# Side-chain substitutions in a minibinder against CutA

The target is the divalent-cation tolerance protein CutA from Verrucomicrobiota.

Target sequence: MAANPTTDGVLVAWTTLPTREEADQLAAGAVAARLAACAQVEGPVRSHYVWEGQAQAEDEYRITFKLTATQEPILRTWVHSRHPYAVPQWLAVPATHVSPAYQAWILGVR

Starting minibinder sequence: SKPEYFFYYLMEEIKDQIPEEYKDDVKKISEFAIKAYRERSEKLKKEAKEVIEKFIEKIGDNNLLFYAMQYIVAMFLN

Backbone model:
Amino acid sequence: MAANPTTDGVLVAWTTLPTREEADQLAAGAVAARLAACAQVEGPVRSHYVWEGQAQAEDEYRITFKLTATQEPILRTWVHSRHPYAVPQWLAVPATHVSPAYQAWILGVR
Amino acid sequence: SKPEYFFYYLMEEIKDQIPEEYKDDVKKISEFAIKAYRERSEKLKKEAKEVIEKFIEKIGDNNLLFYAMQYIVAMFLN
């Protein structure tokens, strides 16, 4: 099956939170408000970075959202307003191919 | 407040995508929801939700305005 090079309206987005409880609450809230079709919480993930010249490592919890391009600005803003970090991670990418039944579900369940 | 700041930020971002025929409705609904929120009034929150439900009947599901209304409910009225 040929890849779908543009699936207008289907995106995958990510944010990370410091605790599982906060991630579960944010994920459940997003789905309950119908701002995403799905929100998956996973973790801990081990984040490595350099801050003020020092190597840092911490556990975080990642939310993976499945949503539409129409939902994305709404969800992004809602997530930022509720996120415990001052500068939260937000990354969204278009799905270049989505199986037809799954695409119909994402587009319809919202 | 922080919820109001993010709401106004969102509205500025999407303003050109709001159909002209609904701009007044969106403005009035937003003002009512924020008032209900500021006053901590369960009565006003319920009334705002009912206004939103009627608006959704008119605009339909799964469009930009629908998600903006879901945002308002989640942010201000629950």
């Amino acid at each position: 099956m040929a890849a779908n090079p543009t699936t207008d309206g289907v995106l995958v987005a990510w944010t990370t939170l410091p605790t599982r409880e906060e991630a579960d609450q944010l994920a459940a809230g997003a789905v309950a408000a119908r701002l995403a079709a799905c929100a998956q919480v996973e973790g801990p993930v081990r984040s490595h970075y350099v801050w003020e010249g020092q190597a840092q490592a911490e556990d975080e919890y990642r939310i993976t959202f499945k949503l539409t391009a129409t939902q994305e600005p709404i969800l992004r803003t809602w997530v930022h307003s509720r996120h415990p970090y001052a500068v939260p991670q937000w990354l969204a990418v278009p799905a270049t191919h989505v199986s037809p039944a799954y695409q119909a579900w994402i587009l319809g369940v919202r | 407040s922080k919820p109001e700041y993010f709401f106004y930020y969102l509205m500025e971002e999407i303003k050109d995508q709001i159909p002209e025929e609904y701009k007044d409705d969106v403005k009035k609904i937003s003002e009512f929801a924020i008032k209900a929120y500021r006053e901590r009034s369960e009565k006003l929150k319920k009334e705002a939700k009912e206004v939103i439900e009627k608006f959704i009947e008119k605009i339909g599901d799964n469009n930009l305005l629908f998600y903006a209304m879901q945002y308002i409910v989640a942010m201000f009225l629950n």

All structures and binding outcomes described here are computer predictions, not laboratory measurements.

## The aromatic pair in helix 4

The first candidate carries F66Y, in binder helix 4, and its predicted affinity is about the same as that of the starting design. F66 rests against target R34, and the tyrosine forms a hydrogen bond to that arginine instead. Meanwhile, binder D61 and N62 lose their polar links to R34, and binder Q70 loses its hydrogen bond to the backbone of target A33. The gain and the losses may cancel. The starting design remains the baseline.

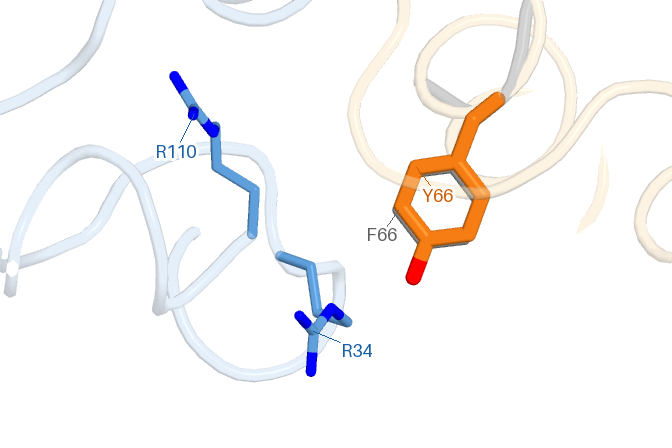
F66Y beside target R34 and R110, with the old side chain in gray, the new one in orange and target residues in blue. Here and below, any dashes link polar atoms that lie close in one sampled model; the description keeps to bonds found in a majority of the models.

Y67T, one position along, is expected to hurt binding severely. Y67 lies across target R34, L35, T70, Q71 and I74, whereas the threonine variant cannot be placed reliably on the target. A short, branched side chain probably cannot span this broad patch. The baseline keeps its tyrosine.

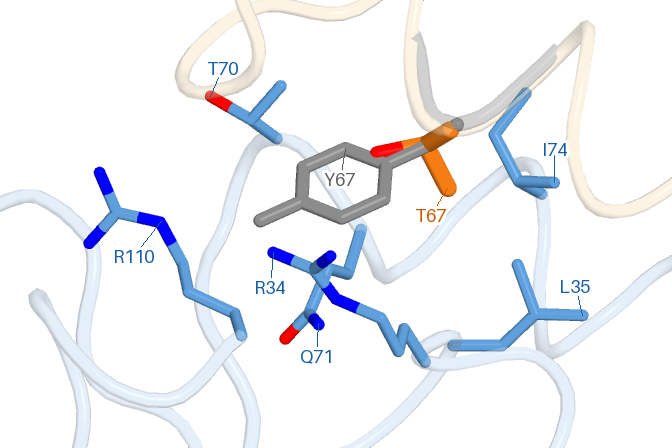
Y67T laid onto the earlier design's pose, among target R34, L35, T70, Q71, I74 and R110.

## Helix 1 and the neighboring face of helix 4

With L10I, in binder helix 1, predicted affinity is far lower. L10 fits against I74 and T77 on a target helix, but the variant has no dependable binding geometry. Leucine and isoleucine are equal in size and both hydrophobic, so shape is the likely issue: branching next to the backbone may spoil the fit or the local helix. Leucine stays.

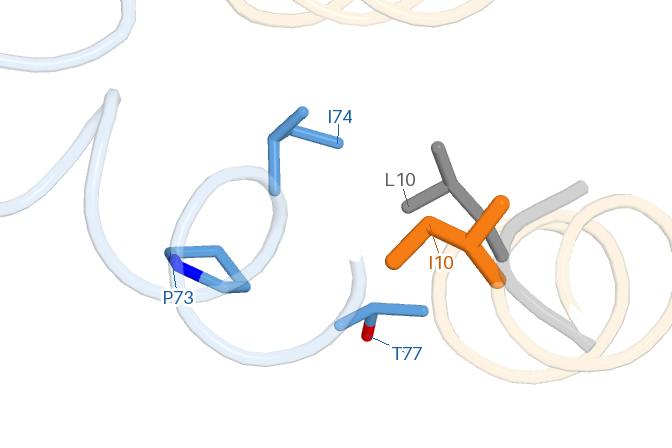
L10I next to target P73, I74 and T77.

Back in helix 4, Y67H is predicted to diminish binding greatly. The tyrosine's contacts, running from target R34 and L35 to I74, give way to an uncertain complex. Histidine is aromatic but smaller and more polar, which suggests that a ring alone is not enough here. The candidate is set aside.

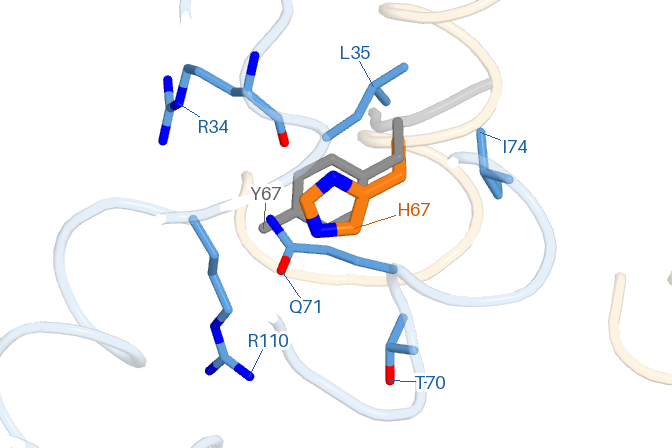
Y67H with target R34, L35, T70, Q71, I74 and R110.

F6Y, in helix 1, is expected to help. The new ring touches target T77, H80 and S81 just as the old one does, and its hydroxyl may suit these fairly polar surroundings.

The contacts that change lie elsewhere. Binder K2 gains a hydrogen bond to the backbone of target H83, while target R110 picks up a hydrogen bond with the backbone of binder G60 and a contact with binder F66. Binder D61 and N62 release target R34. This pattern suggests a small shift in how the binder sits. F6Y enters the baseline.

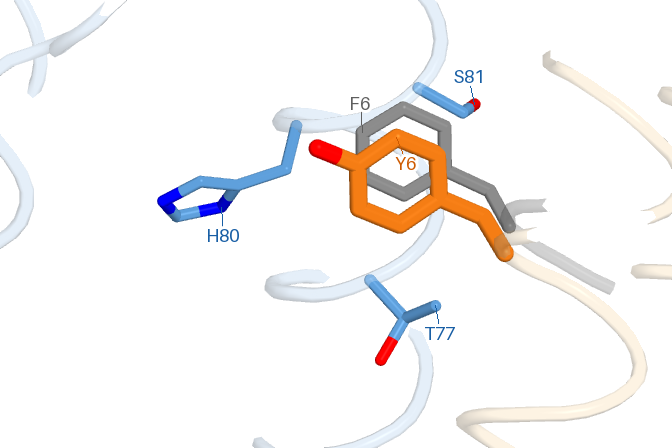
F6Y alongside target T77, H80 and S81.

## Helix 4 between the target's helix and loops

On the baseline containing F6Y, Y67H lowers predicted affinity. Here Y67 touches target T70, Q71 and I74 and forms a hydrogen bond to the backbone of target V109. Histidine retains only the Q71 contact and bonds to the backbone of target R34 instead. That bond apparently does not make up for the shorter reach, and the substitution is dropped.

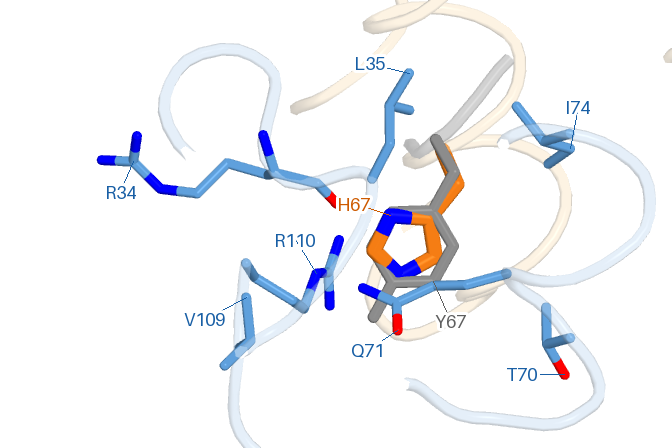
Y67H amid target R34, T70, Q71, I74 and V109.

F66A is predicted to weaken binding sharply. F66 now lies against target R34 and R110, whose long side chains and flat charged groups offer good surfaces for a ring. Alanine makes no lasting contact. Although binder L64 gains contact with target I74, the hydrogen bonds from binder K2, G60 and Y67 to the target disappear. Bulk at position 66 may therefore steady the wider interface, and F66 is retained.

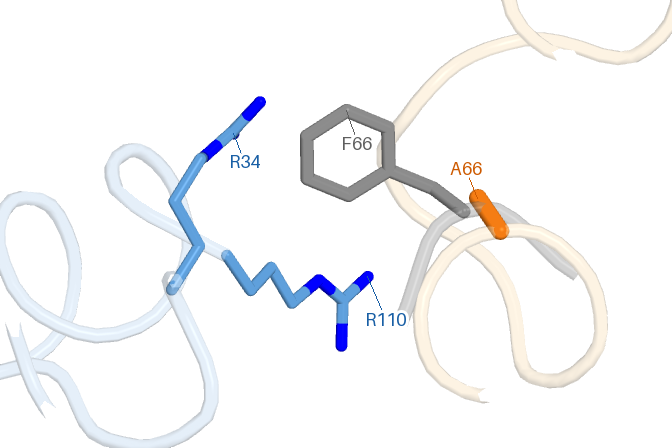
F66A near target R34 and R110.

The next candidate, A68L in helix 4, has higher predicted affinity. Alanine and leucine both only graze target I74, so the contacts do not explain the improvement. The larger hydrophobic side chain might fill space beside the interface or support the binder's own fold. The baseline becomes F6Y/A68L.

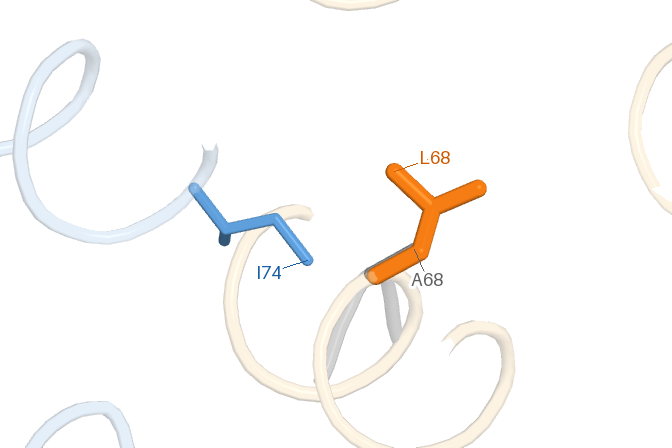
A68L beside target I74.

Applied to this baseline, F66Y leaves predicted binding essentially unchanged. Either ring lies against target R34 and R110, so the added hydroxyl seems to bring neither benefit nor cost. It is not carried forward.

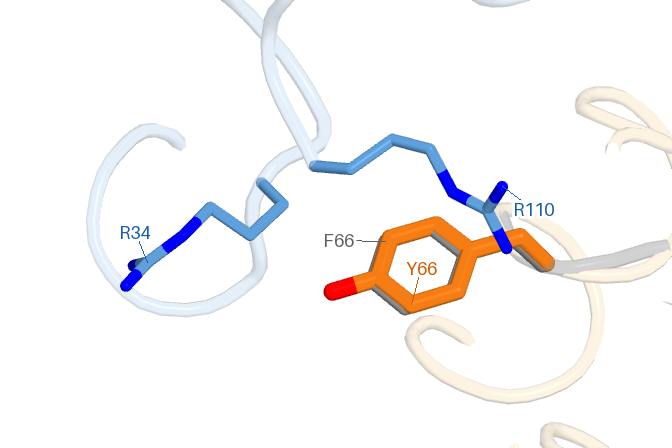
F66Y with target R34 and R110.

F66V is expected to make little difference. Valine keeps the ring's contact with target R110 but gives up target R34, which binder Q70 now touches. Binder N63 gains a hydrogen bond to R110, and binder Y67 trades its bond to target V109 for contact with target I74. Taken with the alanine and tyrosine results, this suggests that position 66 needs some nonpolar bulk but not necessarily a ring. The baseline keeps F66.

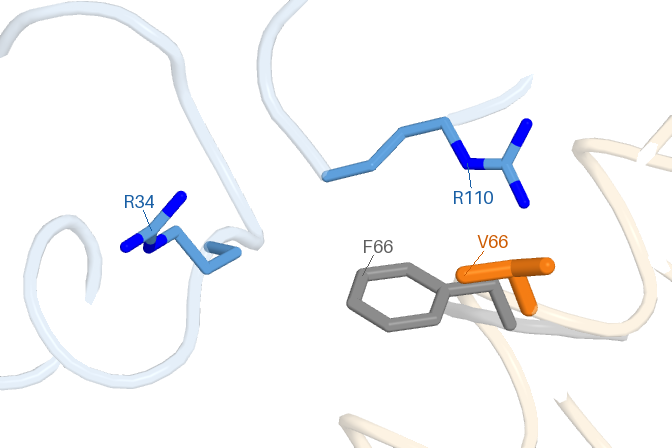
F66V next to target R34 and R110.

Farther along helix 4, Y71R gives much lower predicted affinity. Y71 sits on target I74, T77 and W78, and with arginine no trustworthy arrangement of the complex emerges. The probable cause is the cost of burying a charge against a largely nonpolar surface. The candidate is rejected.

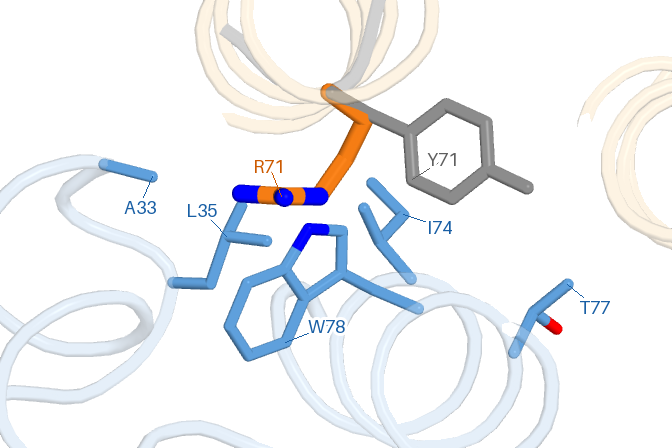
Y71R laid onto the earlier design's pose, with target A33, L35, I74, T77 and W78.

Y67H, now on the F6Y/A68L baseline, is expected to hurt. Histidine again touches target Q71 and bonds to the backbone of target R34, surrendering the tyrosine's contact with target T70 and its hydrogen bond to V109. A new contact between binder Y9 and target T77 does not appear to compensate. Y67 stays in place.

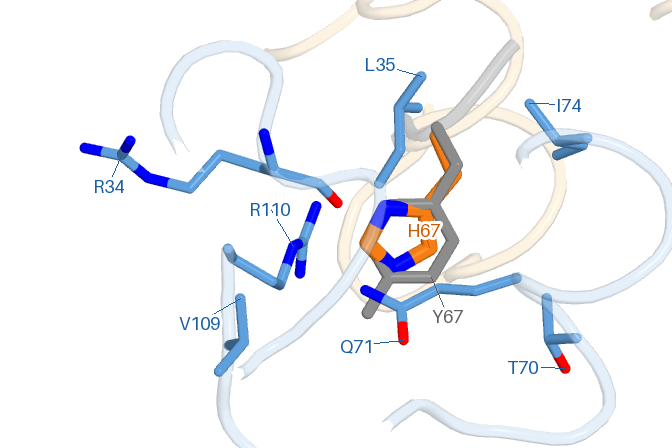
Y67H shown with target R34, T70, Q71, I74 and V109.

## The N-terminal ends of helices 1 and 4

K2N, at the start of helix 1, is predicted to be roughly neutral. In this baseline K2 leans on target S81 and forms a hydrogen bond to its backbone, while the shorter asparagine only brushes it. These contacts seem to contribute little, perhaps because water competes for them at the end of the helix. The baseline is unchanged.

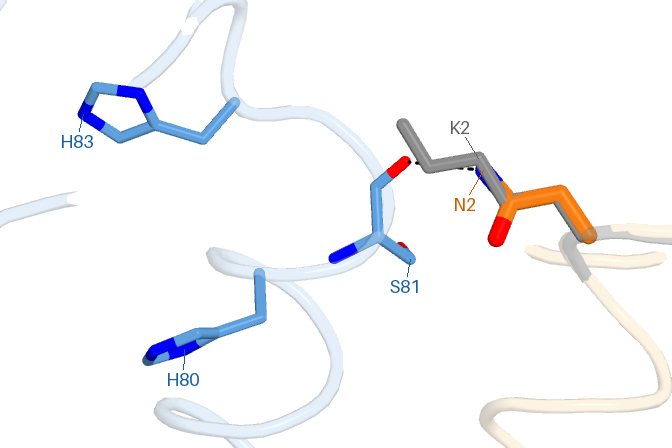
K2N near target H80, S81 and H83.

At the start of helix 4, N63Q is predicted to diminish binding. N63 makes only glancing contact with target T70, L107 and R110. Glutamine, longer by one methylene group, reaches the backbone of L107 and forms a hydrogen bond. The contacts alone do not account for the decline, though a longer, more flexible side chain may fit this spot less well. Asparagine is kept.

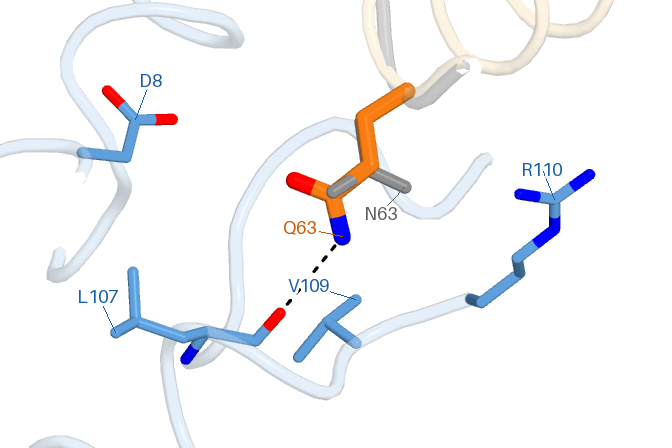
N63Q among target D8, L107, V109 and R110.

## The middle of helix 4

Y71L is predicted to boost binding. Leucine covers the same target residues as tyrosine, namely I74, T77 and W78. Around it, binder Y67 and L68 close onto I74, and binder Q70 forms a hydrogen bond to the backbone of target A33. In exchange, binder Y6, I14 and M75 lose contact with target T77, P73 and W78, respectively.

A compact, nonpolar side chain may let helix 4 settle more snugly, a reading that also fits the poor result with arginine. The baseline becomes F6Y/A68L/Y71L.

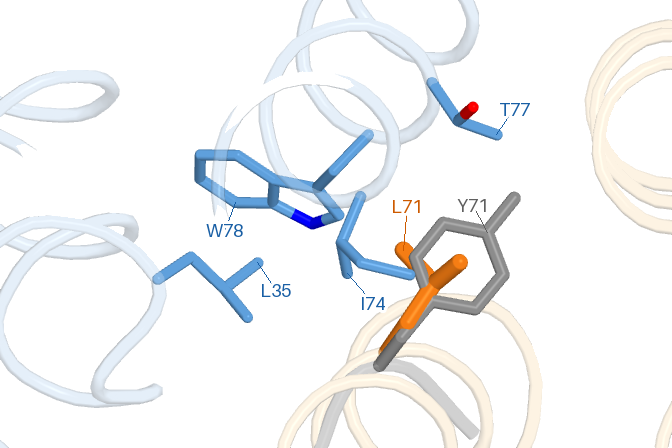
Y71L beside target L35, I74, T77 and W78.

Predicted affinity falls with Y67D. Aspartate still touches target I74 and forms a salt bridge with target R110, but it lacks the tyrosine's contacts with T70, Q71 and V109. Binder L10 also loses target I74, binder F66 loses target R34, and binder G60 no longer bonds to R110. The charge pair seems a poor trade for the ring's broad coverage, so the baseline stands.

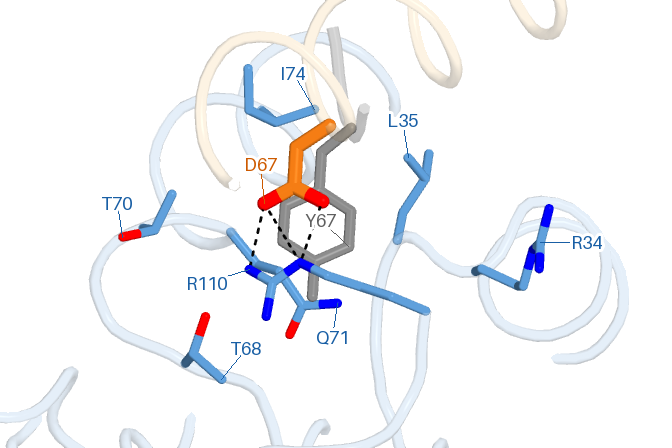
Y67D with target R34, T70, Q71, I74 and R110.

## Where the binder loop meets helix 4

N63Y is expected to hurt binding badly. In the current baseline, N63 both lies against target R110 and forms a hydrogen bond to it. Tyrosine keeps the contact without the bond. Binder G60 and F66 also let go of R110, and binder Y67 loses its hydrogen bond to target V109. As with glutamine, a larger side chain seems to fit poorly, here perhaps by displacing the arginine. N63 remains.

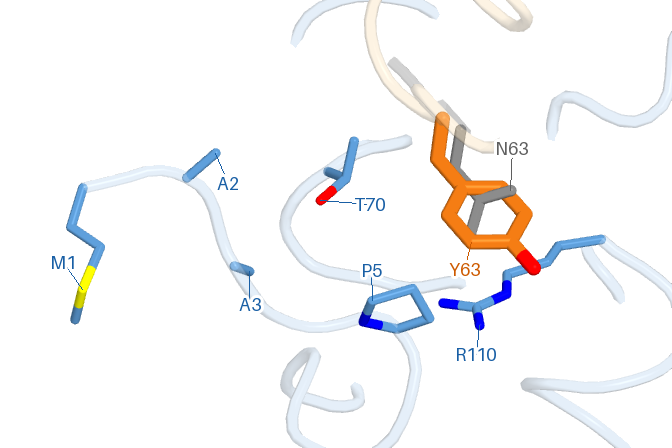
N63Y among target M1, A2, A3, P5, T70 and R110.

For D61A, in the binder loop before helix 4, predicted affinity is lower. D61 only skims target R110, and alanine has no persistent contact with the target. Yet binder G60 and F66 lose their hold on R110, and the bond from binder Y67 to target V109 disappears. The aspartate may act indirectly, by shaping the loop or drawing the arginine near with its negative charge. The substitution is not adopted.

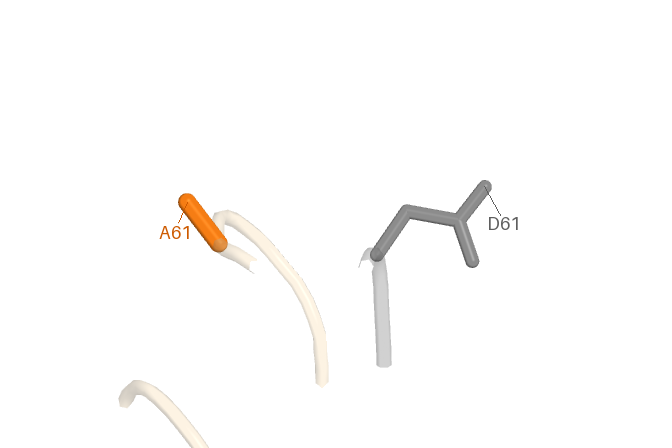
D61A with the old binder laid onto the new pose and no target residue close enough to be drawn.

## The interface as a whole

The best design of the series is F6Y/A68L/Y71L. Its predicted affinity is far higher than that of the starting design, and its interface is modelled with confidence.

Final sequence: SKPEYYFYYLMEEIKDQIPEEYKDDVKKISEFAIKAYRERSEKLKKEAKEVIEKFIEKIGDNNLLFYLMQLIVAMFLN

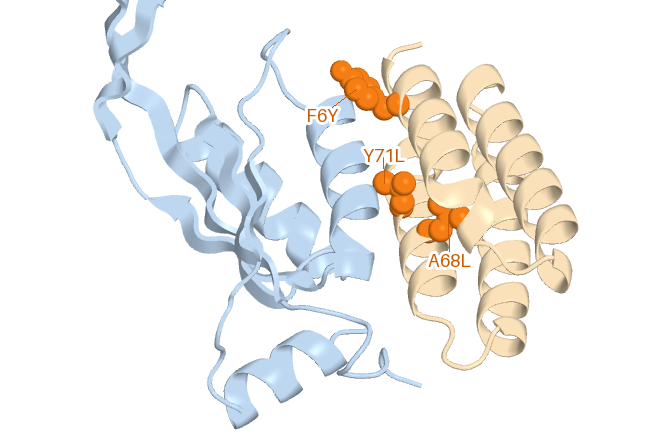
The final complex, with the target in pale blue, the binder in pale orange and side chains that differ from the start as orange spheres.

The predictions favor a binder that covers target I74, T77 and W78 with well-fitted hydrophobic side chains. Binder L10, L64, L68 and L71 converge on target I74, while binder A74 meets target W78 and binder M75 meets target T77. Leucine is preferred to isoleucine at position 10, to alanine at 68, and to tyrosine or arginine at 71. Beside this patch, binder Y6 lies against target H80 and S81 and is favored over phenylalanine. Binder E13 pairs with target R76 and binder Q70 bonds to the backbone of target A33, although no candidate tests either position.

The target loops bearing R34, V109 and R110 call for a mix of packing and hydrogen bonding. Tyrosine is the best residue tried at binder position 67, where it links the target helix to the V109 backbone. Position 66 accepts phenylalanine, tyrosine or valine. A small asparagine at 63 and an aspartate at 61 appear to help hold target R110 against the backbone of binder G60. Away from these loops, binder position 2 tolerates either lysine or asparagine.

The predictions argue against shortening Y67, trimming position 66 or 61 to alanine, enlarging N63, placing isoleucine at 10 or putting a positive charge at 71. They also caution against judging a substitution by a new hydrogen bond or salt bridge alone, since the favored designs combine their polar contacts with broad, close packing on the target helix.